Researcher: The target is a SlyX family protein from Burkholderia: MIESSRSAQRSFDLRPQIDRRHRCAKIGQPRPCAADNQTRDQMPIMTVTAAIAGLKNTIDLAKAAIAARDDLKLAEMQQSINDRVIDVQNAALALQEKQSAARDEIDELKEQLRAANAKISELDRKRTVREQYVLEELAEGVFALASIDPDTSDHPPHYVCQPCMDNNSVTAILQQTGKYGTIKLKCPVCSTEYRTGEHVPPPPVNIGGRNGYNW

The starting design is a 72-residue minibinder: MRRALRLIARILQILRDIIQSLQRLRRRIQALPDSGDRSDADEAREAEEAVAELAEIYEELQRVYRELRRRR

Modelled complex:
Amino acid sequence: MIESSRSAQRSFDLRPQIDRRHRCAKIGQPRPCAADNQTRDQMPIMTVTAAIAGLKNTIDLAKAAIAARDDLKLAEMQQSINDRVIDVQNAALALQEKQSAARDEIDELKEQLRAANAKISELDRKRTVREQYVLEELAEGVFALASIDPDTSDHPPHYVCQPCMDNNSVTAILQQTGKYGTIKLKCPVCSTEYRTGEHVPPPPVNIGGRNGYNW
Amino acid sequence: MRRALRLIARILQILRDIIQSLQRLRRRIQALPDSGDRSDADEAREAEEAVAELAEIYEELQRVYRELRRRR
Repeated sequence: MIESSRSAQRSFDLRPQIDRRHRCAKIGQPRPCAADNQTRDQMPIMTVTAAIAGLKNTIDLAKAAIAARDDLKLAEMQQSINDRVIDVQNAALALQEKQSAARDEIDELKEQLRAANAKISELDRKRTVREQYVLEELAEGVFALASIDPDTSDHPPHYVCQPCMDNNSVTAILQQTGKYGTIKLKCPVCSTEYRTGEHVPPPPVNIGGRNGYNW
Repeated sequence: MRRALRLIARILQILRDIIQSLQRLRRRIQALPDSGDRSDADEAREAEEAVAELAEIYEELQRVYRELRRRR
């Protein structure tokens, strides 16, 4: 029933889920929890309009004392006049501080937006690079990333190390480590070797067929 | 009477300083690039209204000051 919801809205038990708030006050922290730096949030600071109204009222009373030539009354009012002037000064300062805090918050949000946009651009760049490769099995159980666009690419077909790309966003082009025998590729970044499954027999010994035996 | 003149003169100087401070605040708010936040416009209006009211009080006290000087 919505009425139990009203009791749950008044279920201030949810509000006092800040036993930490009670505990802060009870623990007697020398600094109240967050309130010591938030005094102006908690204080009923007069608006500038309210402070000026108080000053005007006090000045009107002083004018009446002046018109009545009541020097004793005017002297008695001096402290009240000073207090109302201080109230206006404090309210004007509070307005200035409120504007400065709002500006600082806006500047912080703008920087956060700039950083987020830069991150989005970097992630998009990494995604674009990754999309140029597809996982390919070089030999049984041996995998690398193969370039997929030989016809339109400025680059020849090649392979890259999959962990370097997918874990670290590093394009590590695999390099062949020999011309004959069991052909392997090696990552220049992490030094991992990849069997290709290919075997290239060494060339046969030249037997006098050309100038190899010139005497 | 001489004390009253000193008090009013001191108050006039303080009011002038406050008015100038609020005028600078209003100009800063109005010179900022629009953030789309209406609270900037409200704060500028609040400062402008406060300046107008303080200027009225300032002029009124000036008249009182001149009248008291005329009596002595």

How does it sit?

Modeller: Its two helices lie against a helical face of the target. On the first, binder I11, I14, I18, L22 and L25 follow the target from I81 to Q99. On the second, binder A50, L54, I57, L61, V64 and L68 run from target V48 to I66. These structures and all the binding effects are computed, not measured, and may be mistaken.

Researcher: Can I order A50L without worrying about losing binding?

Modeller: No, binding is predicted to drop sharply. Binder A50 nestles against target V48, while the leucine variant has no reliable pose. That suggests little room for a bigger side chain.

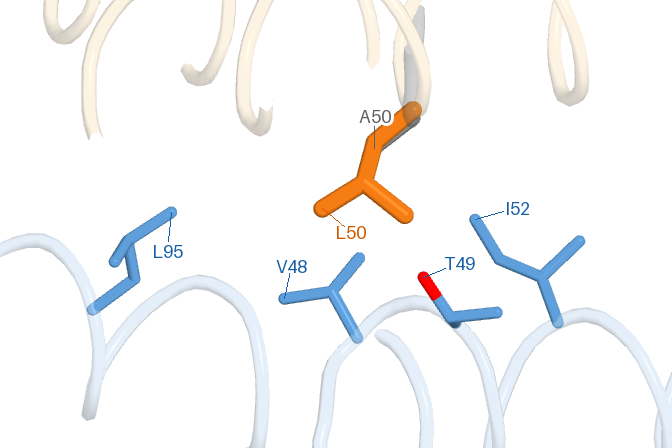
A50L laid onto the parent's pose near target V48, T49, I52 and L95, with the old side chain gray, the new one orange and target residues blue. Here and below, any dashes link polar atoms that lie close in one sampled model; the text goes by what most predictions agree on, which may be fewer bonds.

Researcher: Is V64I an improvement or a regression over the parent sequence, our best so far?

Modeller: Neither; predicted binding is on par. Isoleucine keeps valine's contact with target K63 and reaches I66, while binder I57 picks up target L55. The extra carbon seems to fit without helping, so V64 stays.

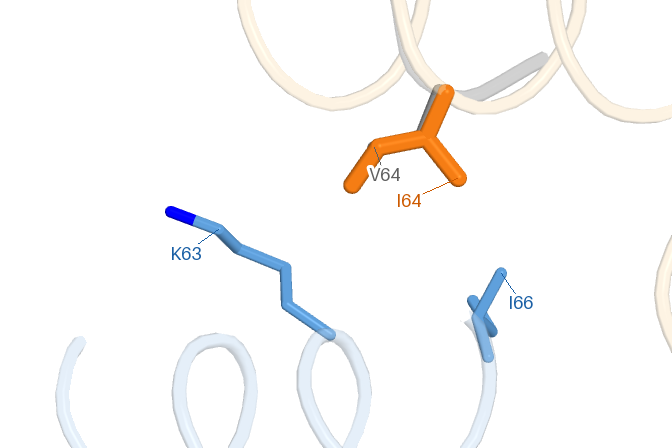
V64I beside target K63 and I66.

Researcher: Would L61V leave the binder binding any differently from the parent sequence?

Modeller: Yes, more weakly, by prediction. Both side chains rest on target I59, so the contacts alone don't explain it. Shorter valine may fill the space less well here, and it also suits a helix less than leucine.

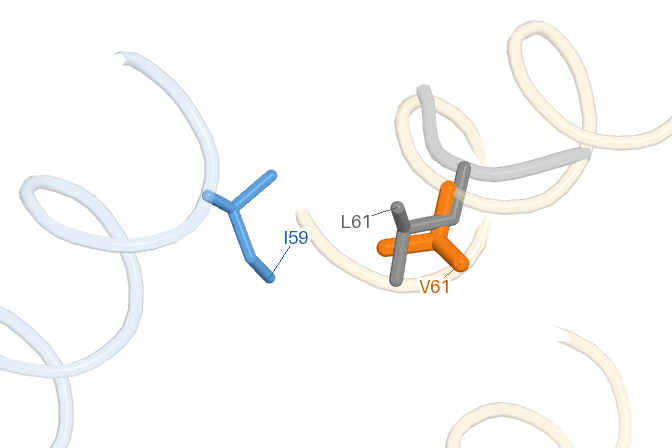
L61V beside target I59.

Researcher: Does S21K/L54F/E60P/L61F make the binder stickier?

Modeller: No, it is predicted to be far less sticky, and it docks differently. Binder position 21 trades its hydrogen bond to target Q96 for packing on V85 and Q89. Binder F54 meets target L55 and I59 instead of I52 and V88, and F61 moves from target I59 to A62, I66, L74 and M77. Proline removes binder E60's salt bridges to target K56 and K63 and may bend the helix. No one swap can be singled out.

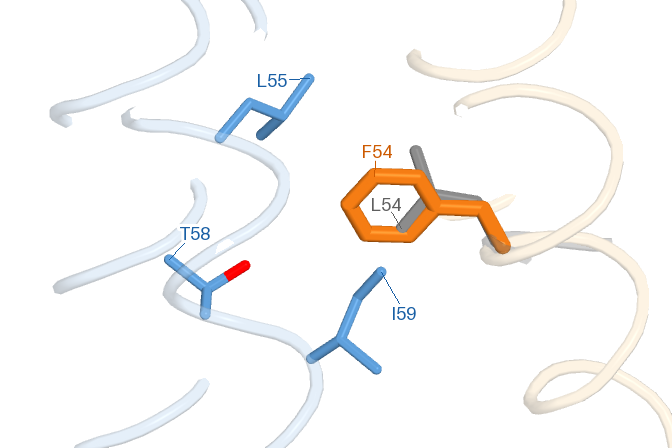
L54F near target L55, T58 and I59, with the parent laid onto the new pose.

Researcher: Is I14V/L15V/E53I/L54M safe to order, as far as binding goes?

Modeller: No, expect a large loss. Binder V14 keeps target V85 but loses Q89, and V15 gives up a faint contact with target L55. Binder I53 stays on target I52, while M54 keeps I52 and exchanges V88 for L55. Thinner hydrophobic packing could be responsible, despite new contacts with target K98 and the V48 backbone.

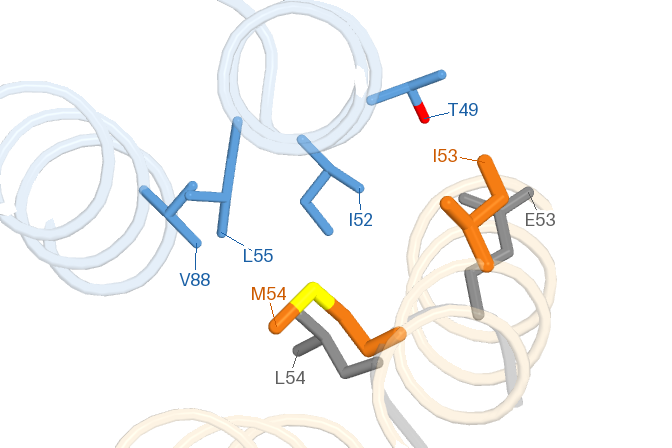
L54M and E53I among target T49, I52, L55 and V88.

Researcher: In the next round, is S21D/D40N/V64K/L68M an improvement or a regression?

Modeller: A large predicted regression. Binder D21 lacks serine's hydrogen bond to target Q96, N40 loses a light touch on target Q99, and M68 stays on target I66. Binder K64 no longer packs against target K63, perhaps because like charges repel. The pose shifts, costing contacts with target V88, Q89 and Q99, but the swaps' effects can't be separated.

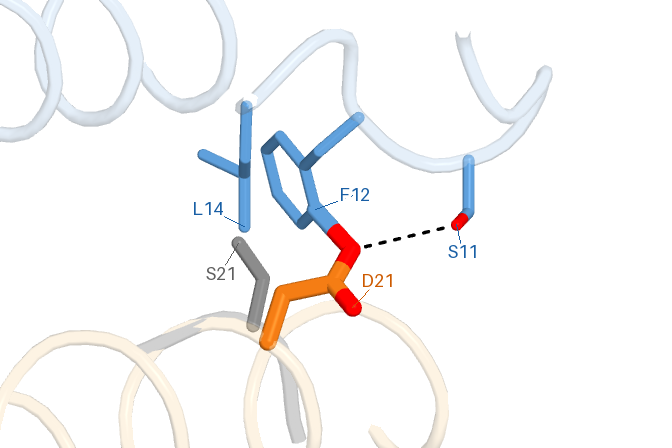
S21D near target S11, F12 and L14, with the parent laid onto the new pose.

Researcher: Would A47F change how strongly it binds?

Modeller: No, essentially no change is predicted. Binder A47 only grazes target L95, whereas phenylalanine lies against target V48. The binder shifts, gaining contacts with target L55, A75 and Q78 and losing others with I52, V88 and Q99. These may cancel, and the parent sequence stands.

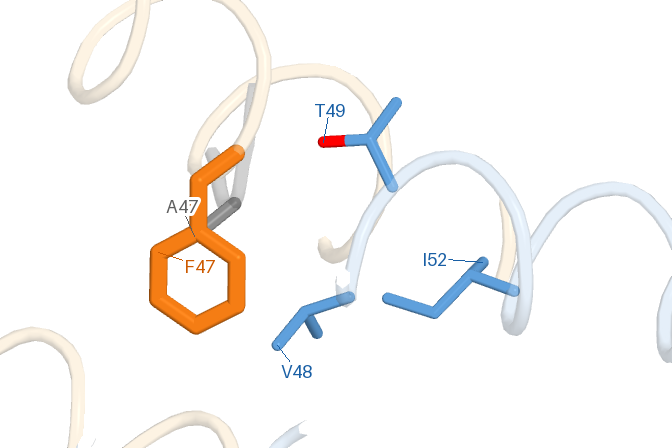
A47F near target V48, T49 and I52, with the parent laid onto the new pose.

Researcher: Does A47G make it stickier?

Modeller: No, much less sticky in the prediction, with no dependable pose. Losing alanine's slight contact with target L95 hardly explains that. Since phenylalanine is tolerated, the likelier cause is glycine's flexibility weakening the second helix.

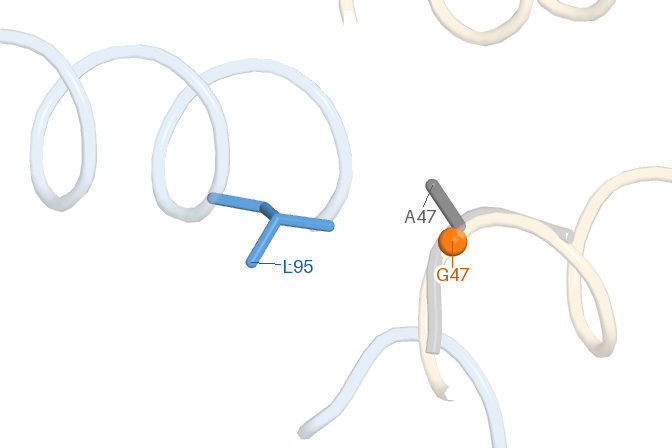
A47G laid onto the parent's pose beside target L95.

Researcher: Can I order L61A without risking binding?

Modeller: No, binding is expected to fall steeply. Binder L61 covers target I59, and with alanine no convincing pose emerges. Taken with valine, this suggests the present parent relies on leucine's hydrophobic bulk there.

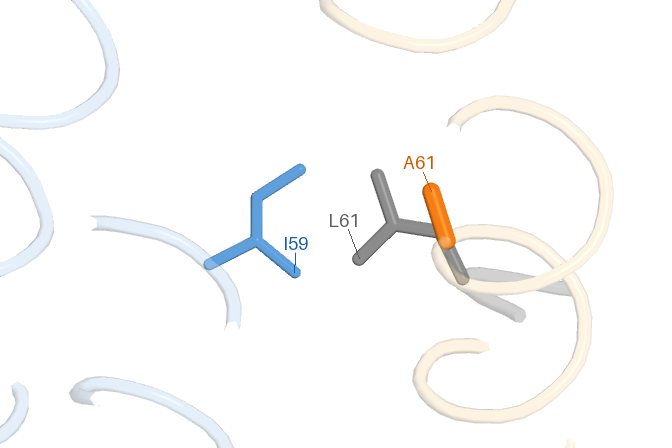
L61A beside target I59.

Researcher: For binding, is A50I a step forward or back?

Modeller: A predicted step back. Isoleucine still meets target V48, but the binder shifts, and new contacts with target L55, N82 and V85 don't compensate. As with leucine, a bulky side chain may crowd this spot.

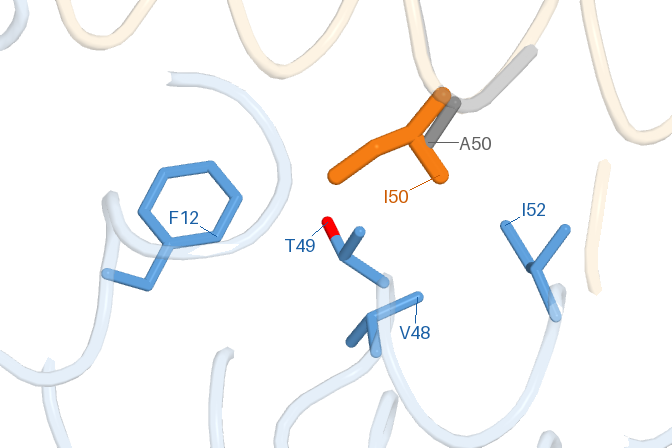
A50I near target F12, V48, T49 and I52, with the parent laid onto the new pose.

Researcher: Would I11S bind any differently from the parent sequence?

Modeller: Yes, it is predicted to bind more strongly. Binder I11 presses on target I81, while serine only brushes I81, N82 and V85. The pose adjusts, bringing binder A4 and I8 onto target Q78 and binder L15 onto target L55. Removing bulk may let the first helix settle better, outweighing the lost packing. I11S joins the parent sequence.

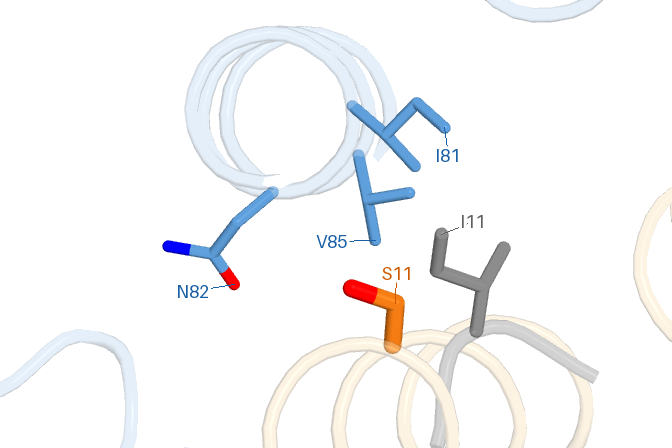
I11S beside target I81, N82 and V85.

Researcher: Does A4Y/I14S/L15F/A50V make that parent stickier?

Modeller: No, the modelled complex is far less sticky. Binder position 4 leaves target Q78, its tyrosine just skimming D71. Binder S14 loses target V85 and Q89, and F15 loses target L55 and V85. Binder V50 rests on target V48, but the pose shifts and contacts with target I81 and V88 go. Losing the first helix's hydrophobic grip is a plausible cause, though no swap is isolated.

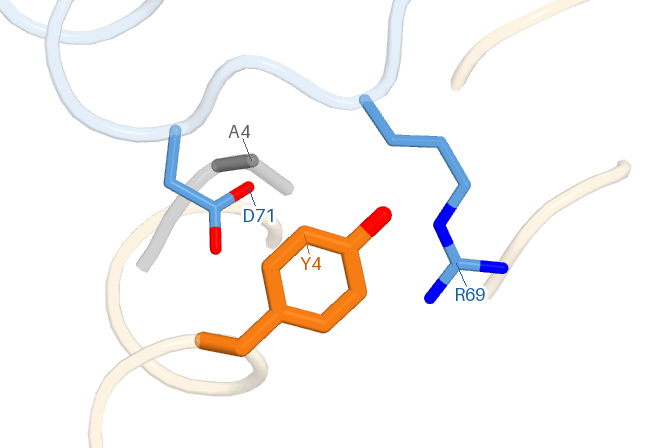
A4Y near target R69 and D71, with the parent laid onto the new pose.

Researcher: Could I order D40K without losing binding?

Modeller: Yes, predicted binding holds steady. Binder D40 makes only glancing contact with target Q99, and lysine has no lasting partner. Charge here seems to matter little in this parent, which keeps D40.

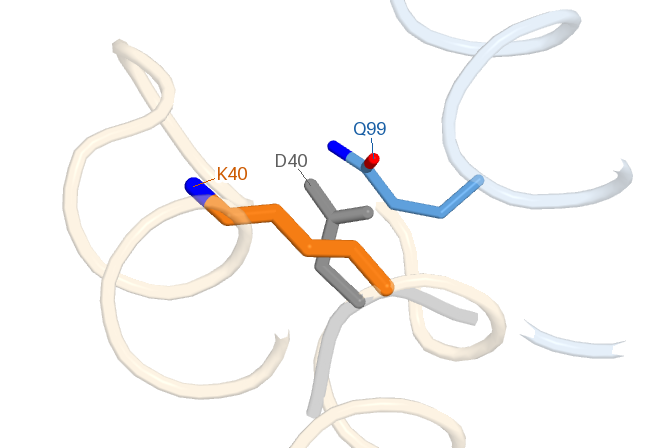
D40K near target Q99.

Researcher: Is A4V/L7G/L25H/L68I an improvement or a regression?

Modeller: A predicted improvement. Binder V4 extends alanine's contact with target Q78 to L74 and A75. Binder H25 gives up leucine's contact with target L95 but stays on Q96 and Q99 and hydrogen-bonds to Q99, chemistry suited to these glutamines. Binder position 7 remains at the fringe, and I68 keeps target I66 and L74. Binder D40 also gains a salt bridge to target R103, and the backbone of binder E43 bonds to target Q99. The credit belongs to the set, and all four swaps enter the parent sequence.

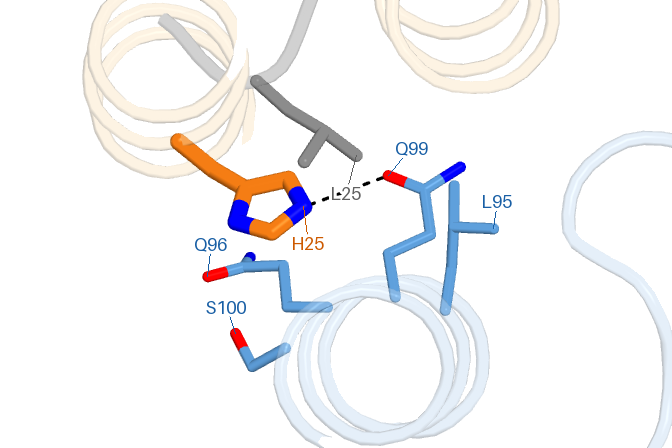
L25H among target L95, Q96, Q99 and S100.

Researcher: Would R3M/A50V/E60P/L61A make any difference to binding?

Modeller: No, essentially none is predicted. Binder M3 loses a faint contact with target Q78, and V50 stays on target V48. Binder P60 forfeits the salt bridges to target K56 and K63, though it also removes a like charge near target D60. Binder A61 loses target I81 and scarcely reaches I59. The contacts don't explain this tolerance, given how poorly L61A fares alone in the earlier parent. The changed background or the accompanying swaps may compensate. The parent sequence stays.

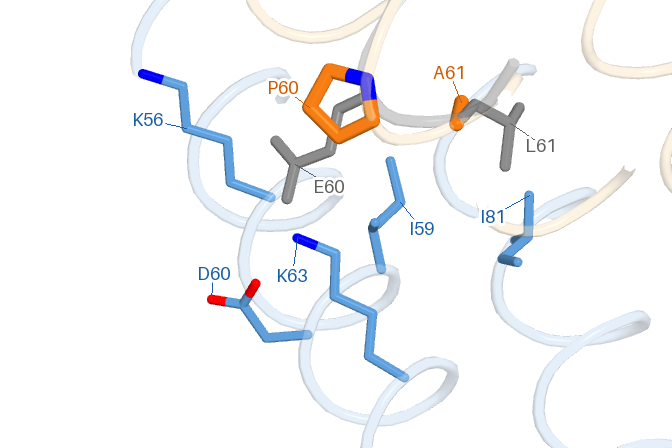
E60P and L61A among target K56, I59, D60, K63 and I81.

Researcher: Which design is best overall?

Modeller: The one carrying A4V/L7G/I11S/L25H/L68I, predicted to bind far better than the start, with a confidently modelled interface.

Its sequence is: MRRVLRGIARSLQILRDIIQSLQRHRRRIQALPDSGDRSDADEAREAEEAVAELAEIYEELQRVYREIRRRR

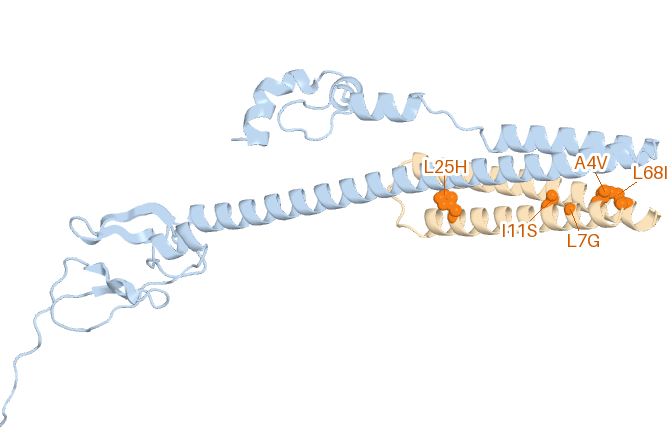
The final complex, with the target pale blue, the binder pale orange and side chains that differ from the start as orange spheres.

Researcher: So what does this target want from a binder?

Modeller: The predictions favor a hydrophobic middle with polar partners toward one end. Binder I14, L15, I18 and L22 cover target L55, V85, V88 and A92, while binder L54, I57 and L61 cover target I52, L55, I59 and I81. Binder V4 and I68 meet around target L74. At the polar end, binder S21, H25, R28 and D40 pair with target Q96, Q99, S100 and R103. Several of these positions are never varied alone, so their roles are inferred from the structure.

The single swaps favor small side chains in two places: serine at binder position 11, near target I81, and alanine at 50, against target V48. Leucine is the safest choice at 61, although that need appears to depend on context. The predictions argue against leucine or isoleucine at 50, against glycine at 47 and, less certainly, against giving up the hydrophobic contacts at 14 and 15 together.